Student: The target is an FAD-binding FR-type domain-containing protein from Synergistota. What chemical problem does its site pose?

Tutor: It mixes an exposed strand edge, small nonpolar patches and charges of both signs. A binder has to cover the nonpolar surface while giving partners to the polar groups it takes out of water.

Student: Here is the target: MTCKTMAPKDFRAELVENRKLDDGTFLMSLRCPEIARAAEPGQFVLLRPGAGNDPFLGRPLAVAAVDGDVFTVLLRVTGRGTEMLASRREGDFITVRGPSGRGFWSSREGEPLPGKIILAGGSVGAAPLIFAAGRLGSAVTAAAFGFAGRGWEGTAKLAEELVSGAGLFSDDGAFGRKGTVLAGLPDELPHDTEIWACGPVGMLRALAAKYPGSGSRVRVSLEARMACGAGGCLGCVIPLVTGNARVCADGPVFKAGEVKWDDLDQI

And the starting minibinder, 76 residues long: MKSLEELLSEFTDPEVKIYLDALRGEIRRLLKQYNYRYVKSIDVIKKKPDSVTFLVIFIDQNGNVQLYYIEVEKDN

The two are predicted to dock like this:
């Protein structure tokens, strides 16, 4: 008996559902057993918009869910590449690379789970936290999702449907509680509790400032800083207390206490 | 979490089971060569008359996923 071993870099995924949630926001479900069976919460994939083989043309998107051989991403149109992806039709094939990155909690036999997990998601940063809620079940004891408001109703509804008992927040008060996701978080972080967060950098900065003595129990995904997602550019460099890091290569998840929040925009 | 032997024991199809000794050897080789932490899963993705292709997923020491196709073929 002989073995032929191959480590593929790219996979061919069938788009099985492309659901418009809001103007410019889509929930895309792709059949790809390789990604669906491998993905962990906080990891991302690169979806290639066009027919080319250049990996730097991929768009980094967090995995929002897995069901059997299907994985799901939450896509916001922000440019030409995401516009091309959003226009793809069911039955189309999309080239996918991943899953990539260090997630919130990645492995059996790795780091033990915290006793309790609170999820704090903003905007499309809801995606990896929806995945965490589905994967971790009762270990997730609370969730808060915040949005700008008007124009996010479909995405907010999805988050509420997929994460039972989640609090919704909107900056303009169009739905849920008026205000930021921070209003749904405890004043003091219990010692047995971690916060896992993903969203706009301003939200994450404010979250880190709320718990200055607890930065080792707050995990943040800085996926909003990713550019290429392939490790080849310097667009995702962030300052850590230990030195500069690349979000796509060294993250996207970091402990909030590692990040130099005041220096974040200097790079 | 399942050991490598527990994962392999889940295959009950006699036409797959004939390939498992060779697959075990290749998986152990990859674990040693790359110092992977453990095997996450093993799945059959293709059967041919004289071969079976497995999807094997490892977790590395950084918690990252490493995916392999391993086709095990009968000798000529």
């Amino acid at each position: 008996m002989t073995c032929k071993t191959m480590a593929p870099k790219d996979f061919r995924a069938e788009l099985v559902e492309n659901r418009k949630l809001d103007d410019g926001t889509f929930l895309m479900s792709l059949r790809c057993p390789e990604i669906a069976r491998a993905a962990e919460p906080g990891q991302f994939v690169l979806l290639r918009p066009g027919a080319g083989n250049d990996p730097f043309l991929g768009r980094p998107l967090a995995v929002a869910a897995v069901d059997g051989d299907v994985f799901t991403v939450l896509l916001r149109v922000t440019g030409r590449g995401t516009e091309m992806l959003a226009s793809r039709r069911e039955g189309d094939f999309i080239t996918v690379r991943g899953p990539s990155g260090r997630g919130f909690w990645s492995s059996r036999e790795g780091e033990p789970l915290p006793g309790k997990i609170i999820l704090a998601g903003g905007s499309v940063g809801a995606a990896p936290l929806i995945f965490a809620a589905g994967r971790l079940g009762s270990a997730v004891t609370a969730a808060a999702f915040g949005f700008a408001g008007r124009g996010w109703e479909g995405t907010a509804k999805l988050a509420e449907e997929l994460v039972s008992g989640a609090g919704l927040f909107s900056d303009d008060g169009a739905f849920g509680r008026k205000g930021t996701v921070l209003a749904g978080l405890p004043d003091e972080l219990p010692h047995d509790t971690e916060i896992w967060a993903c969203g706009p950098v301003g939200m994450l900065r404010a979250l880190a400032a709320k718990y200055p003595g607890s930065g080792s129990r707050v995990r943040v995904s800085l996926e909003a800083r990713m550019a290429c997602g392939a490790g080849g550019c310097l667009g995702c460099v962030i300052p850590l207390v230990t030195g500069n890091a690349r979000v796509c290569a060294d993250g996207p998840v970091f402990k909030a206490g590692e990040v130099k929040w005041d220096d974040l925009d200097q790079i | 979490m399942k050991s490598l032997e527990e994962l392999l024991s889940e295959f009950t199809d006699p036409e797959v089971k004939i390939y498992l000794d060779a697959l075990r050897g290749e998986i152990r080789r990859l674990l040693k060569q790359y110092n992977y932490r453990y095997v996450k899963s093993i799945d059959v993705i293709k059967k041919k008359p004289d071969s079976v292709t497995f999807l094997v997923i490892f977790i590395d020491q950084n918690g990252n996923v490493q995916l392999y196709y391993i086709e095990v073929e009968k000798d000529n």

How do they meet?

Tutor: All structures and effects here come from computation, not from experiment. The binder's third strand pairs with the target's edge, with backbone hydrogen bonds from Y69, E71 and E73 to target M6, K4 and T2. Binder L55, I57 and L67 rest against the target helix bearing E34, R37 and A38. Each step is built on the running best and compared with it.

Student: What's the effect of N62K on binding?

Tutor: Positive, by prediction, so it is carried forward. Neither asparagine nor lysine at this binder loop position keeps contact with the target. Elsewhere, binder K74 picks up target M1 while binder I18 lets it go, but that does not clearly explain the gain.

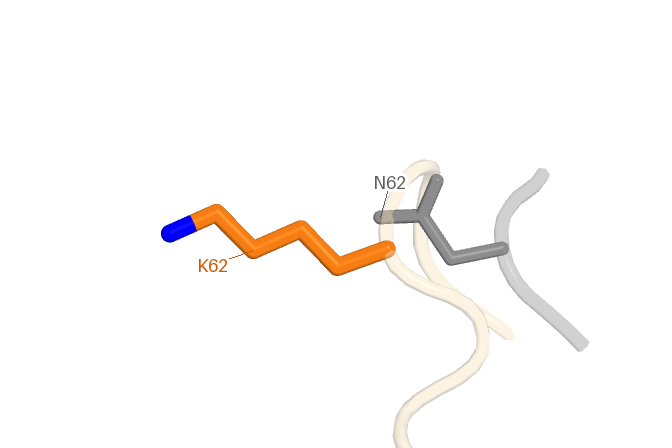
N62K has no target residue near enough to draw; close-ups show old side chains in gray, new ones in orange and target residues in blue. Throughout, dashed lines are the polar contacts of just the one model drawn; only those that persist from model to model count as bonds in the text.

Student: How does V65P compare with the running best in affinity?

Tutor: It is predicted to outperform it, and proline stays. In the third strand, valine only grazes target A38, Q43 and P99, whereas proline settles against P99. Its compact ring may fit this patch better, and it may also steady the local backbone.

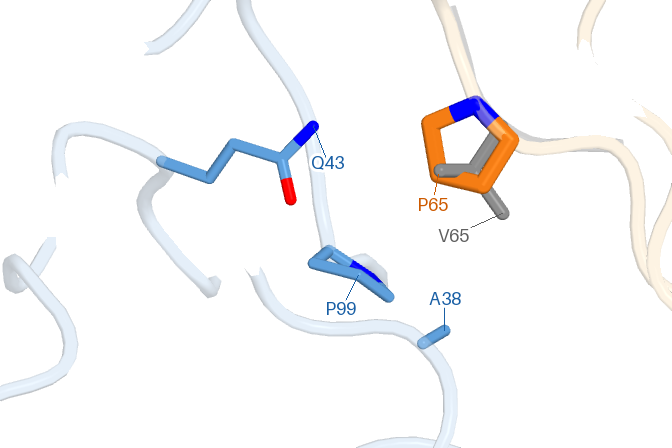
V65P beside target A38, Q43 and P99.

Student: Predict the outcome of Y19I on complex formation.

Tutor: It is predicted to be about unaffected, so tyrosine remains. Both side chains reach from the second helix to target M1, suggesting that this contact needs no aromatic ring. An added hydrogen bond from binder E73 to target T2 brings no evident benefit.

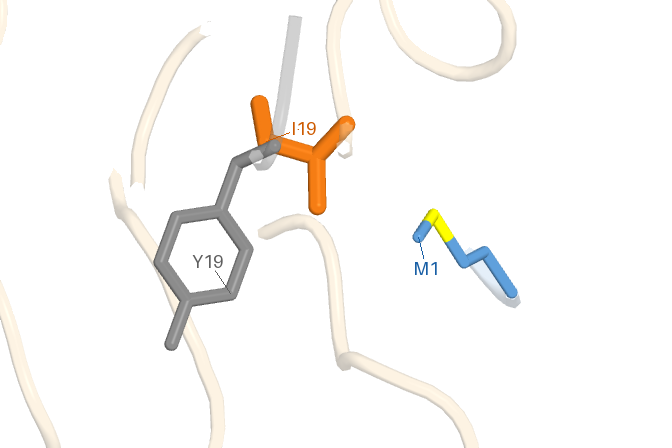
Y19I beside target M1.

Student: Would E6Q be a gain or a loss for binding?

Tutor: Neither one, as modelled, and the running best stands. This first-helix position has no lasting target contact with either side chain, which probably explains why removing its charge matters little.

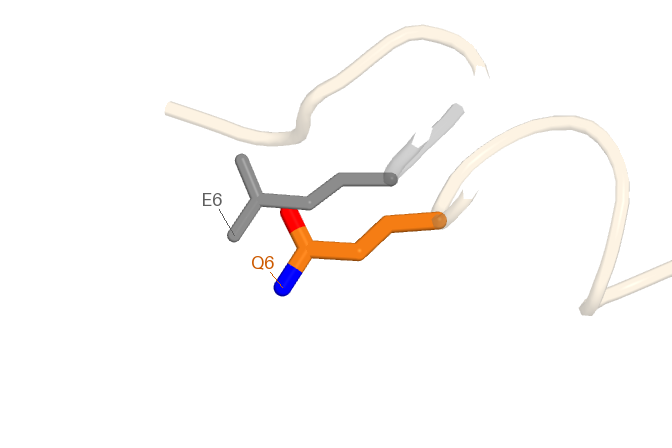
E6Q, with no target residue close enough to draw.

Student: Is binding preserved, improved or reduced following Y69A?

Tutor: Greatly reduced in the prediction, so the mutation is dropped. Besides pairing its backbone with target M6, tyrosine lies against target P8, F11 and E34 and hydrogen-bonds to E34. With alanine, the binder cannot be placed reliably. Alanine can still form backbone hydrogen bonds, so the likely cause is the missing ring and hydroxyl.

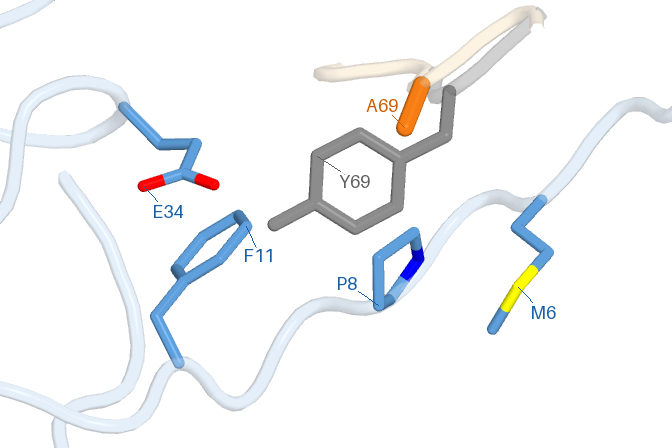
Y69A with target M6, P8, F11 and E34.

Student: Explain briefly how L55Y together with E73A changes binding.

Tutor: The pair sharply erodes predicted binding and is discarded. Binder L55, in the second strand, touches target E34, while binder E73 pairs with target T2 and forms a salt bridge with target K4. No dependable arrangement emerges for the variant. Tyrosine may crowd the target helix, and alanine cannot make the salt bridge, but this step does not separate the two.

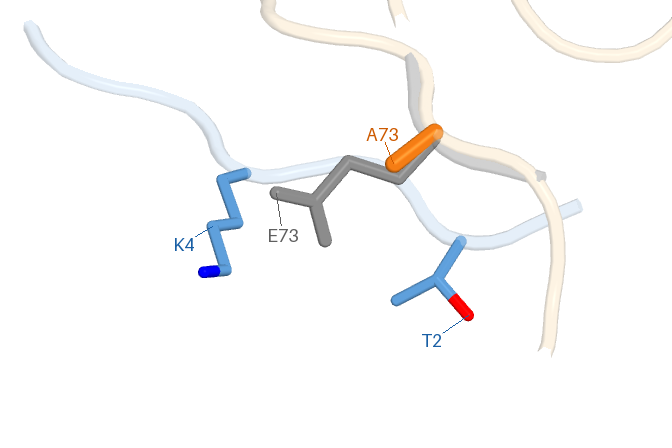
E73A with target T2 and K4, the variant overlaid on the earlier design's pose.

Student: What effect does I59T have on binding?

Tutor: A positive computed effect, so threonine joins the running best. Isoleucine in the second strand just brushes target E109, and threonine has no persistent contact, though binder N64 now meets target G101. Shedding nonpolar surface near a charge might help, but the contacts leave the reason uncertain.

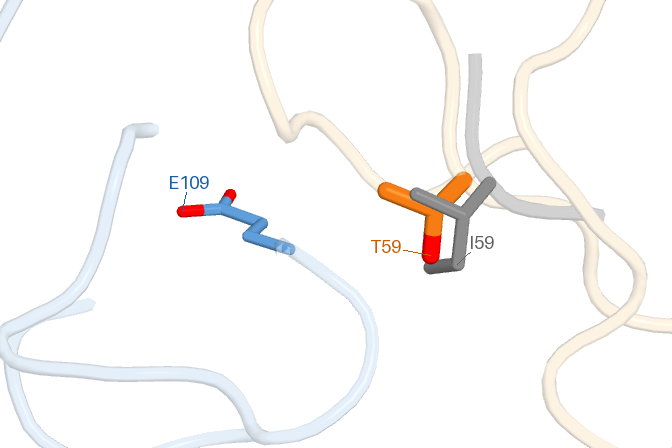
I59T near target E109.

Student: How does the affinity of P65I compare with the running best?

Tutor: It is predicted to fall far short, so proline is retained. Proline sits against target Q43 and P99, whereas isoleucine leaves the binder's placement uncertain. Since the similarly branched but smaller valine is tolerated in the starting design, extra bulk may compound the loss of the ring.

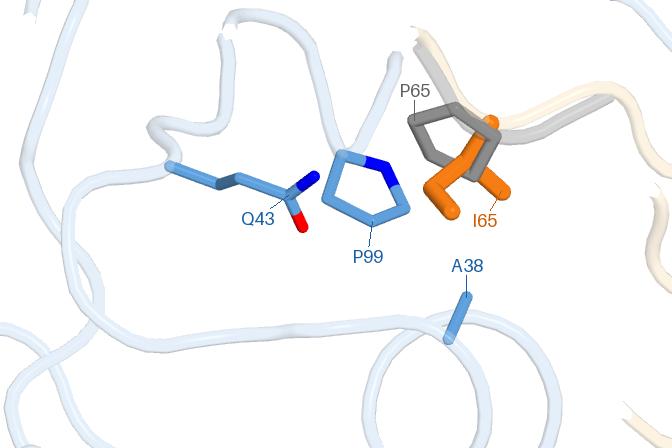
P65I overlaid on the earlier design's pose, with target A38, Q43 and P99.

Student: What do you predict for complex formation with binder mutations R37A and L67I?

Tutor: It is predicted to be favoured, and both are kept. In the first strand, alanine gives up the arginine's salt bridge to target E109 and makes no regular contact. In the third, isoleucine covers target F11, E34 and A38, just as leucine does, and binder P65 gains contact with A38. A snugger fit there is plausible, but neither mutation can take the credit alone.

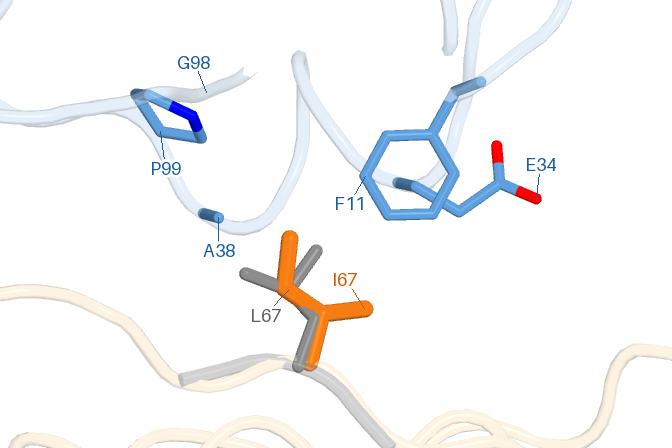
L67I among target F11, E34, A38, G98 and P99.

Student: Is D50N a gain or a loss for binding?

Tutor: Neither, by prediction, so aspartate stays. Neither side chain in this binder loop engages the target, so there is no evident interaction to lose.

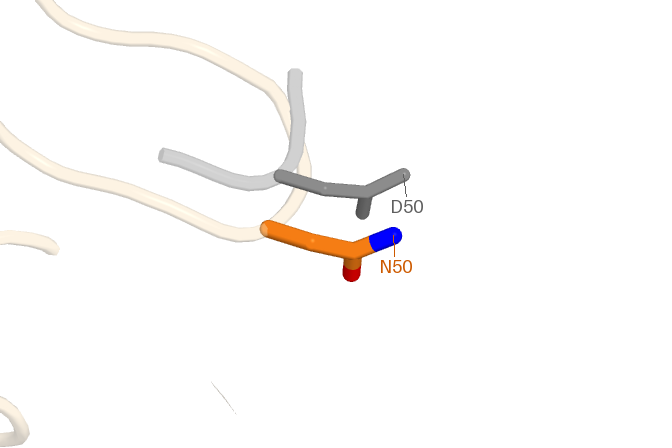
D50N, with no target residue within drawing range.

Student: Following I67D and Y69K, is binding preserved, improved or reduced?

Tutor: Modelled binding is much reduced, and neither is adopted. The old side chains together cover target P8, F11, E34 and A38, while the variant finds no trustworthy position. Burying charges on this largely nonpolar patch is probably costly, even with target E34 available to lysine. Each mutation's share is unknown.

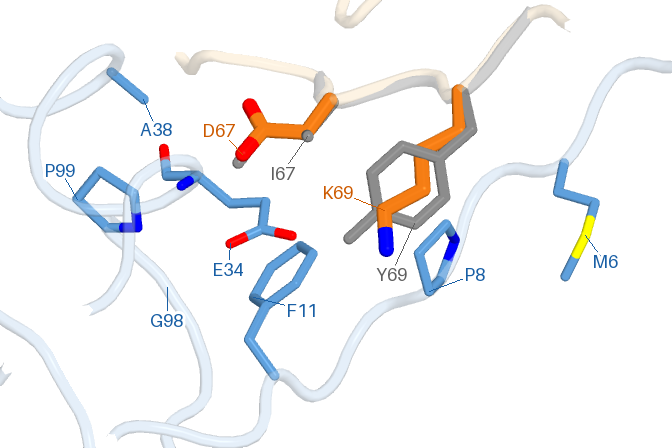
I67D and Y69K overlaid on the earlier design's pose, with target residues including P8, F11, E34 and A38.

Student: How do P65T and Y69E change binding?

Tutor: They severely erode computed binding, so the running best is unchanged. Threonine still touches target P99 and hydrogen-bonds to Q43, but loses A38. Glutamate keeps the backbone bond to target M6 and the contact with P8, yet puts a negative charge beside E34, where tyrosine offers a hydrogen bond. Hydrogen bonds from binder Y38 to target S106 and binder N64 to target G101 also vanish, though binder L55 gains contact with target R37. Repulsion is a likely contributor, but losing proline may matter too.

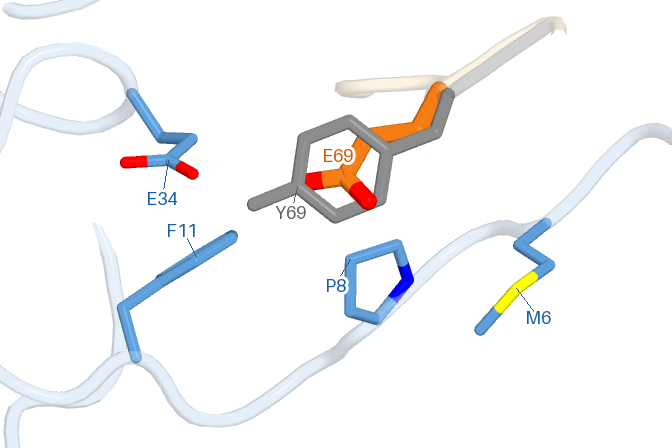
Y69E with target M6, P8, F11 and E34.

Student: What do Y38V and K74Q do to binding?

Tutor: Neutral is the prediction, and neither is carried forward. First-strand tyrosine hydrogen-bonds to target S106 and leans on R108, while valine merely skims target E109. At binder loop position 74, either residue hardly reaches target M1. The tyrosine's contacts therefore appear dispensable, at least in this pairing.

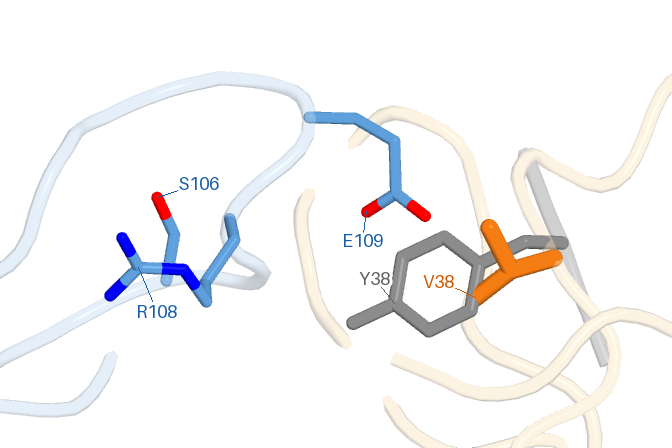
Y38V near target S106, R108 and E109.

Student: How does I18L with D43N compare with the running best in affinity?

Tutor: It is expected to match it closely, so the running best stands. Leucine in the second helix touches target M1 more lightly than isoleucine. In the first strand, asparagine stays against target R37, with a hydrogen bond replacing aspartate's salt bridge, which may be compensation enough. Binder Y38 also loses its bond to target S106.

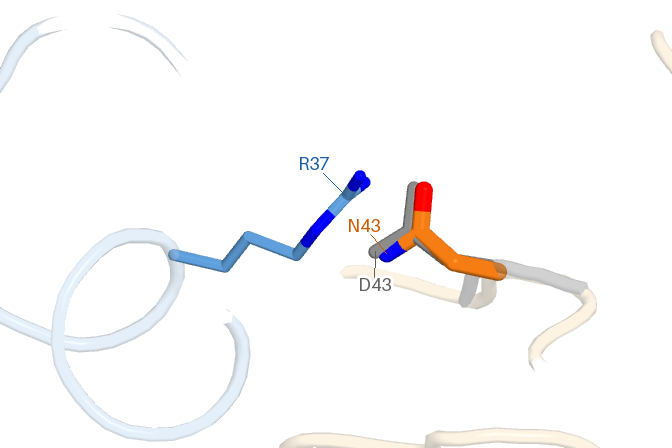
D43N beside target R37.

Student: Which design is best overall?

Tutor: The one carrying R37A, I59T, N62K, V65P and L67I. It is predicted to bind far better than the start, with a confidently modelled interface: MKSLEELLSEFTDPEVKIYLDALRGEIRRLLKQYNYAYVKSIDVIKKKPDSVTFLVIFTDQKGNPQIYYIEVEKDN

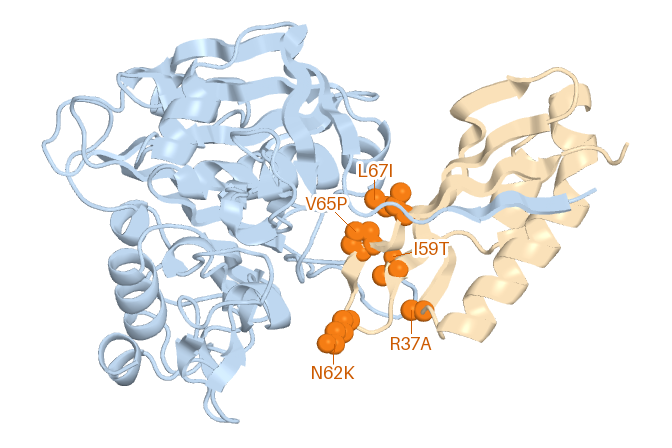
The final complex, with the target in pale blue, the binder in pale orange and side chains that differ from the start as orange spheres.

Student: So what does this target want from a binder?

Tutor: The predictions favour a strand that pairs with the target's edge through binder positions 69, 71 and 73. Along it they favour tyrosine at 69 against target P8 and E34, a branched nonpolar residue at 67 over target F11 and A38, and compact proline at 65 against target P99. They also prefer threonine at 59 and lysine at 62, for unclear reasons, while binder positions 18, 19, 38 and 43 accept the substitutions tried.

They argue against alanine at 69 and isoleucine at 65. On the evidence of paired mutations only, they also discourage charges at 67 or 69, and a bulky residue at 55 combined with loss of the salt bridge from 73.